Mutating a minibinder against a bacterial nucleoside deaminase

The starting design is a 63-residue minibinder with three helices and a long loop between the first two. Its target is a bacterial nucleoside deaminase, on which modelling cannot place it with any certainty. Every structure and every verdict on binding here comes from computation, not measurement.

Target sequence: MHENDLKFIRIAIDIARRARDKGNHPFGSLLVDEAGNVLLEAENTVTTDRDCTGHAETNLMRLASQKYDRDVLAQCTLYTSTEPCPMCSGAIFWGNVRRVVFGLSQERLYAMIGEADEDVFLLPCRTVFRDVRKPIEVVGPVLEDEAGMVHDGFWV

Starting design: QLSPAAQRLIREWANFRPYGYSGKQLREALTNAAVVRFVRENGVSPDSPEARAFRRAVERARQ

Predicted complex (target, then binder):
């Protein structure tokens, strides 16, 4: 784990704040190359676009796969404010990204939301990636308390 | 004073209920999202008088 991981998770949290301020779910992600350059950022857009698939990581991978070759993406790290859901984990897999760093765990997120909701889609991204045939490194939780603060008062 | 397109957008967002919101946060989130959509579609600044007028109209429509 690199000290730059903390910096980029804080950027993901700032992106999540921007998504929340627009009325979207408080989730943000970014793509960073080997040299530490931020290539792309993406917000959750579920509400503003009325798009149930408009998660930050899925939006990010859609844009990234349009702009960059798979060999470039294999050298990148995806930073995201909250652990990717199963849909977003699939997008990351198909986008050929080999390193994922997340802030807030799904477990803590759903503790905040309330587990009685039938829309709880709890499946850890490490479980999704466990049996795939290419290595995908997962780092997280990172700065979990900071990452959780962007959700304060949102789900109640 | 508001265009027919703006009035349609207000009605559309008054009835929209996204997943994952509490009832307490719904009105604020929908107002913010409606304003984002308005400024994007009309090519104005989010700080513009047009955007502020639209926000007030959405807030009134939800009362």
């Amino acid at each position: 784990m690199h000290e730059n991981d903390l910096k980029f998770i804080r950027i993901a949290i700032d992106i999540a704040r921007r998504a929340r301020d627009k009325g979207n779910h408080p989730f943000g992600s970014l793509l960073v190359d080997e040299a530490g350059n931020v290539l792309l950022e993406a917000e959750n857009t579920v509400t503003t676009d009325r798009d149930c698939t408009g998660h930050a990581e899925t939006n990010l991978m859609r844009l990234a796969s349009q702009k960059y070759d798979r060999d470039v993406l294999a050298q990148c790290t995806l930073y995201t404010s909250t652990e990717p859901c199963p849909m977003c984990s699939g997008a990351i897999f198909w986008g050929n990204v080999r390193r994922v760093v997340f802030g807030l765990s799904q477990e803590r997120l759903y503790a905040m939301i309330g587990e009685a909701d039938e829309d709880v889609f709890l499946l850890p991204c490490r479980t999704v990636f466990r049996d795939v045939r290419k290595p995908i490194e997962v780092v997280g939780p990172v700065l979990e308390d900071e990452a959780g603060m962007v959700h304060d008062g949102f789900w109640v | 004073q508001l265009s027919p397109a703006a009035q349609r957008l207000i009605r559309e967002w008054a009835n929209f209920r996204p997943y994952g919101y509490s009832g307490k946060q719904l009105r604020e989130a929908l107002t913010n999202a409606a304003v984002v959509r308005f400024v994007r579609e009309n090519g104005v600044s989010p700080d513009s008088p047009e955007a502020r007028a639209f926000r007030r109209a959405v807030e009134r429509a939800r009362q």

Each round mutates the running best, initially the starting design. Target residues are always marked as such, and all others belong to the binder.

Round 1 tries p.Gln25Arg in the loop, where Gln25 has no contacts that can be trusted. For predicted binding, is this an upgrade or a downgrade?

Result: Neither; it is a sideways move. Exchanging one long polar side chain for another leaves the binder's placement uncertain, and the starting design stays.

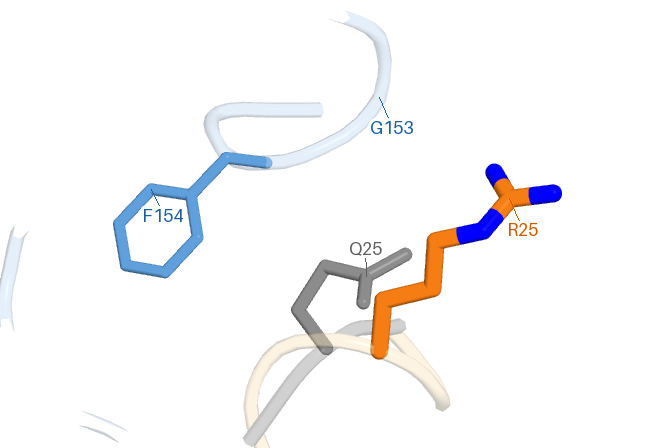
Close-up of p.Gln25Arg, with the old side chain in gray, the new one in orange, and target Gly153 and Phe154 in blue. The close-ups each come from a single predicted structure, whose polar contacts are dashed; the text follows the consensus of the predictions, so the two can differ.

Round 2 tries p.Gln25Ile on the same unplaced glutamine. Does it hurt predicted binding?

Result: No, it helps greatly. The binder now has a well-defined position, with Ile25 resting against target Phe154 and Trp155. These aromatic residues probably favor a hydrophobic partner over polar glutamine or arginine. The mutation is carried forward.

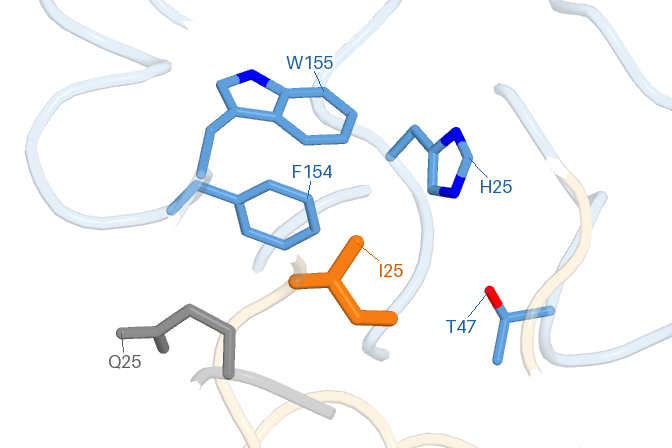
Close-up of p.Gln25Ile, with the old binder laid onto the new pose, showing target His25, Thr47, Phe154 and Trp155.

Round 3 tries p.Phe16Gln at a loop residue that lies against target Arg50. What does it do to predicted affinity?

Result: It lowers it, and Phe16 stays. Gln16 hydrogen-bonds to the same arginine, but an exposed polar bond competes with water and may be worth less than a broad ring lying along that side chain.

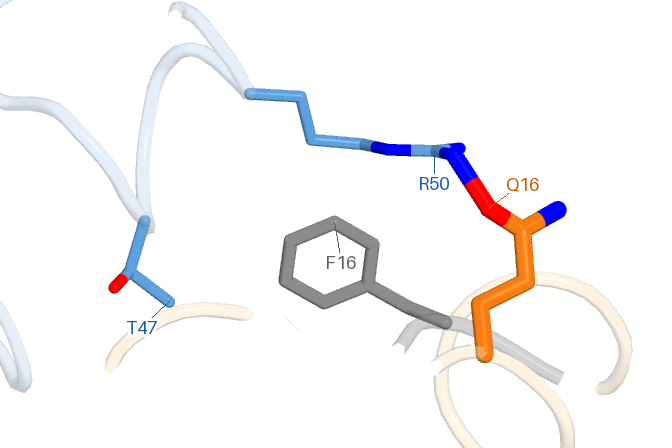
Close-up of p.Phe16Gln with target Thr47 and Arg50.

Round 4 tries p.Ala29Thr in helix 2, where Ala29 nestles against target Gly23 and Phe154. Is the variant expected to bind worse?

Result: Yes, far worse, and the binder can no longer be reliably placed. The space probably fits a methyl group but not threonine's branched side chain. Ala29 stays.

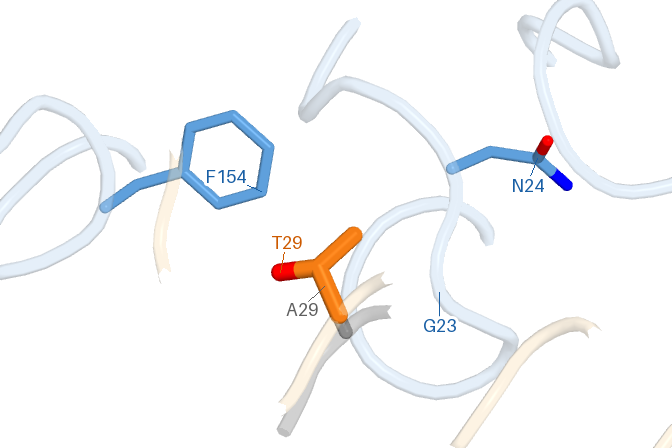
Close-up of p.Ala29Thr with target Gly23, Asn24 and Phe154.

Round 5 tries p.Val58Phe in helix 3, where Val58 makes no consistent contact with the target. Is the variant worth pursuing for binding?

Result: Yes, it is predicted to bind better and becomes the running best. Phe58 makes no lasting contact either, although Trp13 in helix 1 now reaches target Thr48. The larger residue may adjust the binder's own packing, but its contacts do not explain the gain.

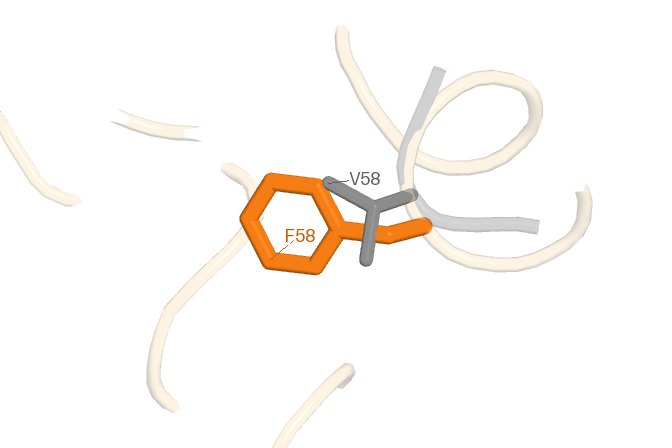
Close-up of p.Val58Phe, with no target residue near enough to be drawn.

Round 6 tries p.Leu26Asn/p.Arg37Lys. In the loop, Leu26 leans on target Phe154 and shares a backbone hydrogen bond with it. In helix 2, Arg37 hydrogen-bonds to the backbone of target Thr48. With both mutations in place, is binding predicted to drop?

Result: No, it is predicted to rise, and both are kept. Asn26 preserves leucine's contacts and adds a hydrogen bond to the backbone of target Gly153, while Lys37 has no regular partner. The amide's new bond may secure the loop, though neither mutation is tested alone.

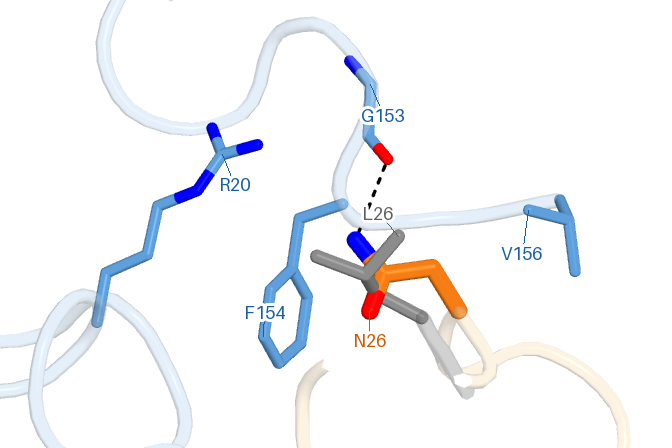
Close-up of p.Leu26Asn with target Arg20, Gly153, Phe154 and Val156.

Round 7 tries p.Lys24Gln in the loop. Lys24 lies against target Ile113 and bonds backbone to backbone with target Val156. Is this a predicted upgrade or downgrade for binding?

Result: A large downgrade, so Lys24 stays. Gln24 keeps the backbone bond but loses target Ile113, while Ala33 gains contact with target Gly23. Lysine's long hydrocarbon stem probably suits the isoleucine, and its charge may also matter near the acidic target Asp117.

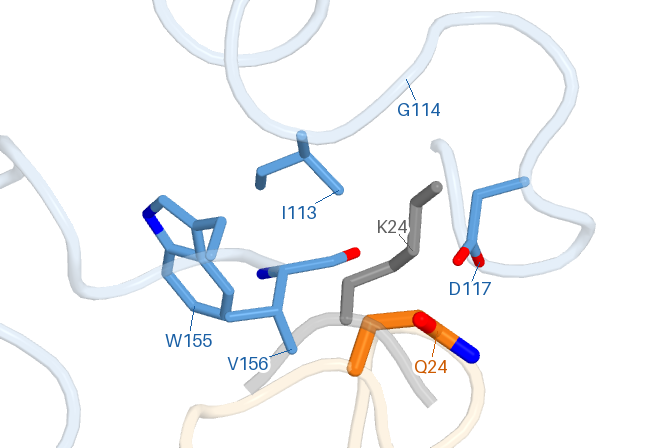
Close-up of p.Lys24Gln with target Ile113, Asp117, Trp155 and Val156.

Round 8 tries p.Phe16Gln/p.Lys24Gln/p.Arg27Lys. Phe16 touches target Arg50, Lys24 meets target Ile113 and Val156, and Arg27 in helix 2 has no stable target contact. Does the combination hurt predicted binding?

Result: Yes, badly, and it is dropped. Gln16 hydrogen-bonds to target Arg50, Gln24 only rests against target Val156, and Lys27 remains unengaged. Ala33 gains target Gly23, but Trp13 loses target Thr47 and Tyr21 loses its backbone bond to target Asp119. Each glutamine is unfavorable alone, so Lys27 need not be at fault.

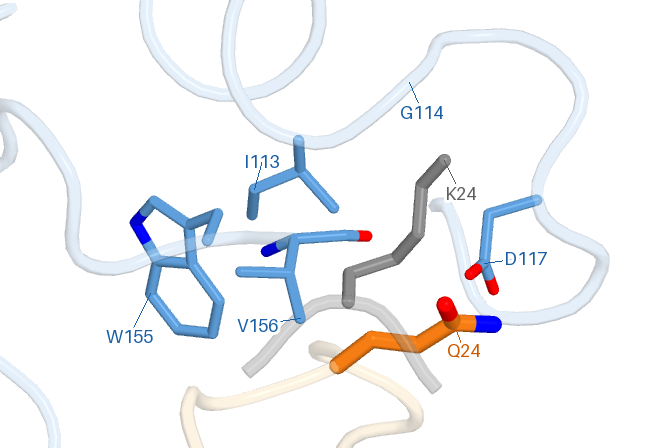
Close-up of p.Lys24Gln with target Ile113, Gly114, Asp117 and Val156.

Round 9 tries p.Tyr19Phe/p.Tyr21Phe/p.Arg40Gln. In the loop, Tyr19 lies against target Arg50 and Cys52, its backbone bonded to target His25. Tyr21 contacts target Tyr110, Ile113, Asp119 and Trp155, hydrogen-bonding to that tyrosine and, through its backbone, to the aspartate. Arg40 in helix 2 sits near another positive charge, target Lys22. What happens to predicted affinity?

Result: It rises, and all three are kept. Phe19 retains its predecessor's contacts. Phe21 gives up the bond to target Tyr110 but extends its packing to target Asp117 and Val120. Gln40 has no regular partner and removes the pairing of like charges. Better ring fit or reduced repulsion could be responsible, and this round cannot separate them.

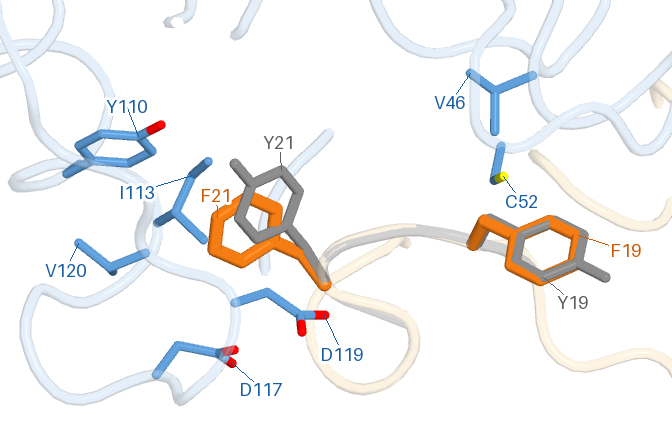
Close-up of p.Tyr19Phe/p.Tyr21Phe with target Cys52, Tyr110, Ile113, Asp117, Asp119 and Val120.

Round 10 tries p.Phe21Tyr/p.Lys24Gln. Phe21 sits among target Tyr110, Ile113, Asp117, Asp119, Val120 and Trp155, while Lys24 meets target Ile113 and Val156. Is this variant expected to bind worse?

Result: Yes, worse, and neither is kept. Tyr21 adds hydrogen bonds to target Tyr110 and the backbone of target Asp119 but loses target Asp117 and Val120. Gln24 keeps both of lysine's contacts this time. Reduced ring packing or the missing charge may account for the drop.

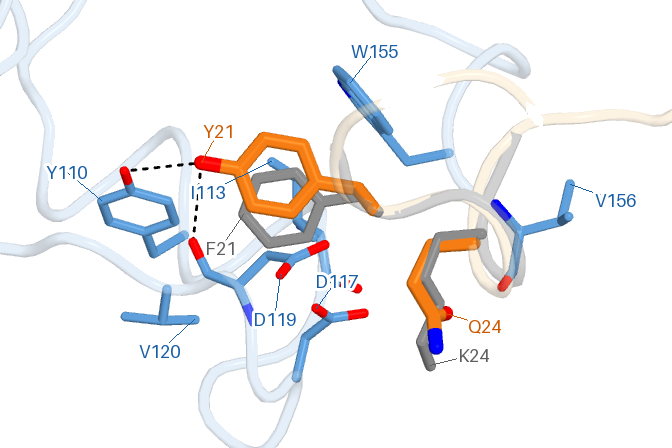
Close-up of p.Phe21Tyr/p.Lys24Gln with target Tyr110, Ile113, Asp119, Val120 and Val156.

Round 11 tries p.Lys37Arg in helix 2. In the current running best, Lys37 rests against target Thr48. Is this reversal worth pursuing?

Result: Not for predicted binding, which is about the same, so Lys37 stays. Arg37 touches the same threonine, and either long basic residue seems to serve. This suggests that Asn26 drives the gain in round 6.

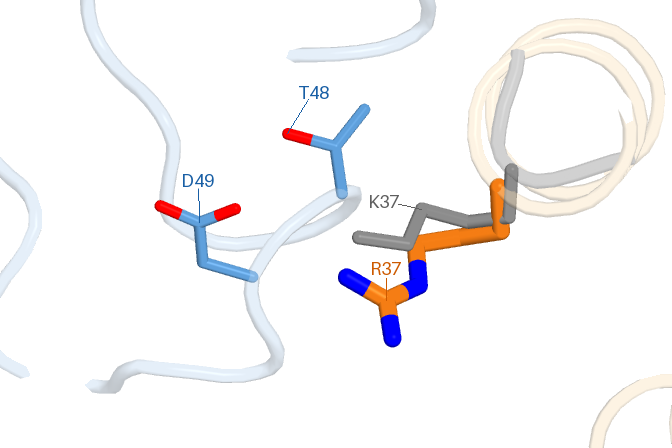
Close-up of p.Lys37Arg with target Thr48 and Asp49.

Round 12 tries p.Gln40Arg in helix 2, where Gln40 has no lasting target contact. With arginine restored, is binding predicted to drop?

Result: No, it is predicted to stay about level, and Gln40 remains. Arg40 again lies near target Lys22, but the repulsion seems to cost little, perhaps because both side chains are flexible. The gain in round 9 therefore probably lies with the rings.

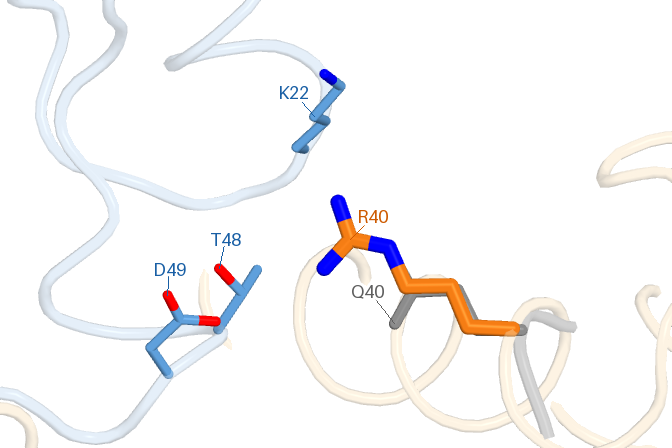
Close-up of p.Gln40Arg with target Lys22, Thr48 and Asp49.

Round 13 tries p.Phe19Tyr/p.Gly23Ser in the loop. Phe19 contacts target Arg50 and Cys52 and bonds through its backbone to target His25, while Gly23 grazes target Val156. For modelled binding, is the pair an upgrade or a downgrade?

Result: Neither, and the running best stands. Tyr19 keeps the same contacts, Ser23 brushes target Asp117 and Val156, and Lys24 gains hydrogen bonds to the backbones of target Ile113 and Val156. Position 19 appears to accept either ring, which points indirectly to Phe21 as the useful change in round 9.

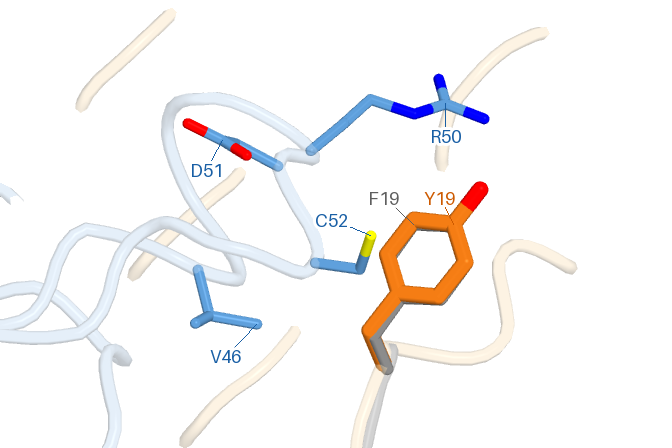
Close-up of p.Phe19Tyr with target Val46, Arg50, Asp51 and Cys52.

Round 14 tries p.Phe19Leu, replacing the ring beside target Arg50 and Cys52 with an aliphatic side chain. Does it hurt predicted binding?

Result: Yes, severely, so Phe19 stays. Leu19 only skims target Cys52 and lacks the backbone bond to target His25. Pro18 loses target Thr47 and Ile25 loses target His25, although Lys24 gains a bond to the backbone of target Ile113 and a salt bridge with target Asp117. Seating this loop seems to take a flat ring, beyond simple hydrophobicity.

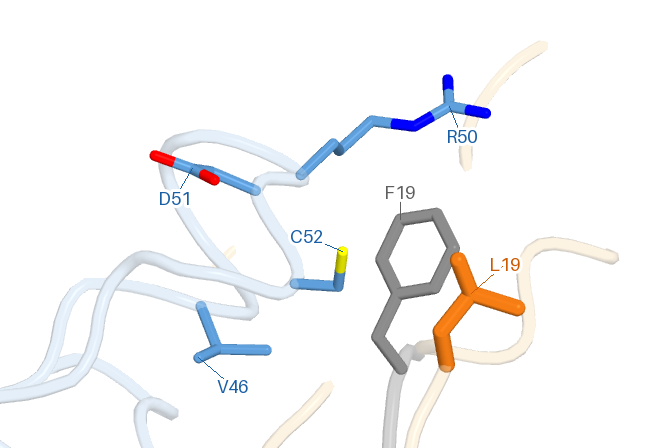
Close-up of p.Phe19Leu with target Val46, Arg50, Asp51 and Cys52.

Round 15 tries p.Gln7Glu/p.Trp13Leu/p.Asn26Thr. In helix 1, Gln7 has no regular target partner, while Trp13 spans target Thr47, Thr48 and Arg50. Asn26 bonds to the backbones of target Gly153 and Phe154 and leans on the latter. What do the mutations do to predicted affinity?

Result: They lower it sharply, and none is kept. Glu7 stays unengaged, Leu13 hardly reaches target Arg50, and Thr26 keeps target Phe154 and adds target Val156 but loses the bond to target Gly153. Pro18 lets go of target Thr47, and Phe19 of target His25 and Arg50, while Ser22 bonds to that histidine and Ala33 meets target Gly23. Losing the large ring or the amide could each contribute.

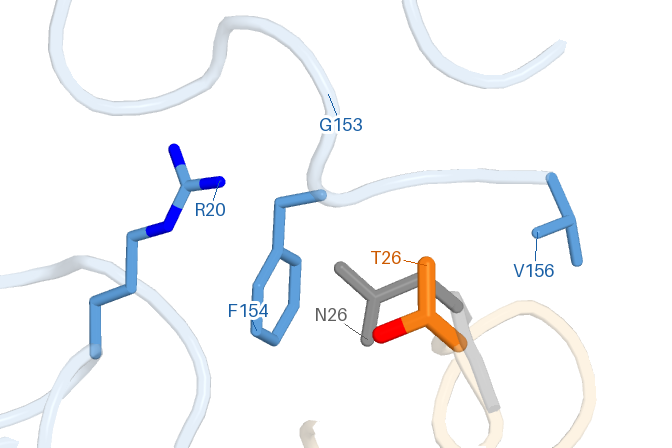
Close-up of p.Asn26Thr with target Arg20, Gly153, Phe154 and Val156.

Round 16 tries p.Glu12Asp/p.Lys24Ile/p.Ile25Val. The backbone of Glu12 in helix 1 bonds to target Arg50, Lys24 meets target Ile113 and Val156, and Ile25 touches target His25, Phe154 and Trp155. Is the variant expected to bind worse?

Result: Yes, worse, and it is set aside. Asp12 only grazes target Arg50, as Val25 does target Val156. Ile24 lies against target Trp155 and Val156 without its backbone bond. Asn26 shifts its side-chain bond from target Gly153 to target Phe154, Phe19 loses target His25, and Phe21 loses target Val120. The loop seems to sit less snugly, though no single mutation can be blamed.

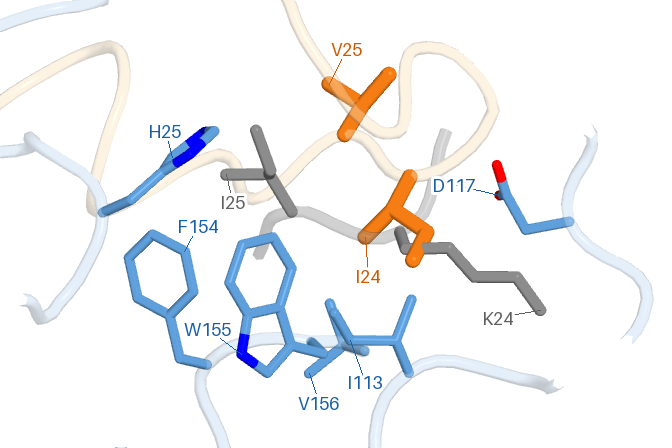
Close-up of p.Lys24Ile/p.Ile25Val with target His25, Ile113, Phe154, Trp155 and Val156.

Round 17 tries p.Phe16Pro/p.Pro18Ile/p.Lys24Arg in the loop. Phe16 touches target Arg50, Pro18 touches target Thr47, and Lys24 meets target Ile113 and Val156. Is this variant worth pursuing for binding?

Result: No, it is predicted to bind far worse and is dropped. Pro16 loses contact and Ile18 merely brushes target Arg50. Phe19 and Ile25 lose target His25, and Phe21 loses its backbone bond to target Asp119. Arg24 keeps lysine's contacts, adding hydrogen bonds to both partners' backbones and a salt bridge with target Asp117, and Ala33 gains target Gly23. Removing a ring and moving a rigid proline may disturb the loop more than these additions can repay.

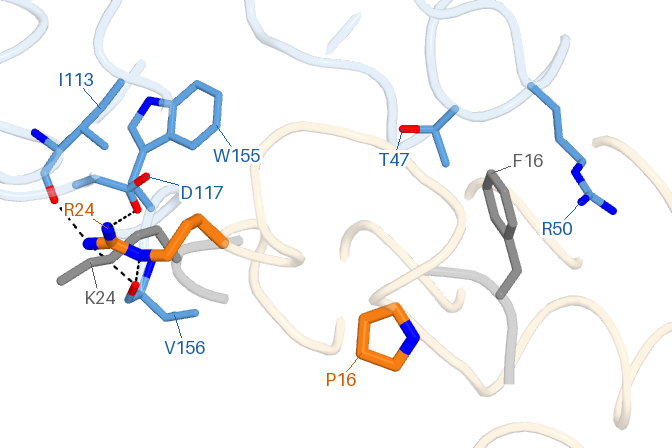
Close-up of p.Phe16Pro/p.Lys24Arg with target Thr47, Arg50, Ile113, Asp117 and Val156.

Round 18 tries p.Ile25Val alone, at the loop residue touching target His25, Phe154 and Trp155. With valine there, is binding predicted to drop?

Result: No, it is predicted to stay about level, and Ile25 remains. Val25 still meets target Phe154 and Trp155, although both it and Phe19 lose target His25. Covering the two aromatic residues seems to matter more than reaching the histidine.

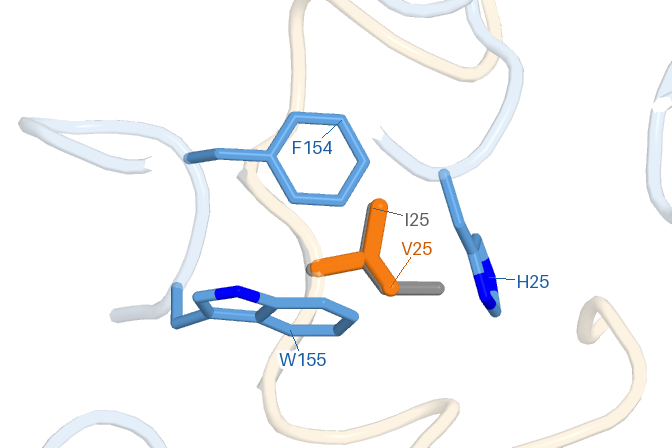
Close-up of p.Ile25Val with target His25, Phe154 and Trp155.

The best design overall comes from round 9 and carries p.Tyr19Phe/p.Tyr21Phe/p.Gln25Ile/p.Leu26Asn/p.Arg37Lys/p.Arg40Gln/p.Val58Phe. Its interface is modelled with confidence, and it is predicted to bind far better than the start.

Final design: QLSPAAQRLIREWANFRPFGFSGKINREALTNAAVVKFVQENGVSPDSPEARAFRRAFERARQ

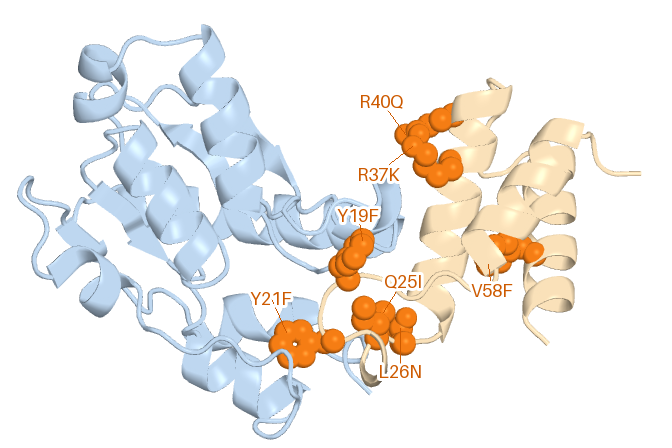
The whole final complex, with the target in pale blue, the binder in pale orange, and side chains that differ from the start as orange spheres.

The predictions favor a binder whose loop lies along the target's C-terminal residues. That means isoleucine or valine at 25 against target Phe154 and Trp155, asparagine at 26 to reach the backbone of target Gly153, and lysine at 24 beside target Ile113, with a small alanine at 29. They also favor aromatic rings around target Arg50: Phe16, phenylalanine or tyrosine at 19, and probably Trp13. Phenylalanine seems preferred at 21, between target Tyr110 and Trp155, and helps at 58 for reasons the contacts leave open. Positions 37 and 40 accept either residue tried.

The predictions argue against glutamine or arginine at 25, threonine at 29, glutamine at 16 or 24, leucine at 19 and, less certainly, moving the loop's proline. In these models, extra hydrogen bonds and salt bridges do not make up for lost aromatic packing.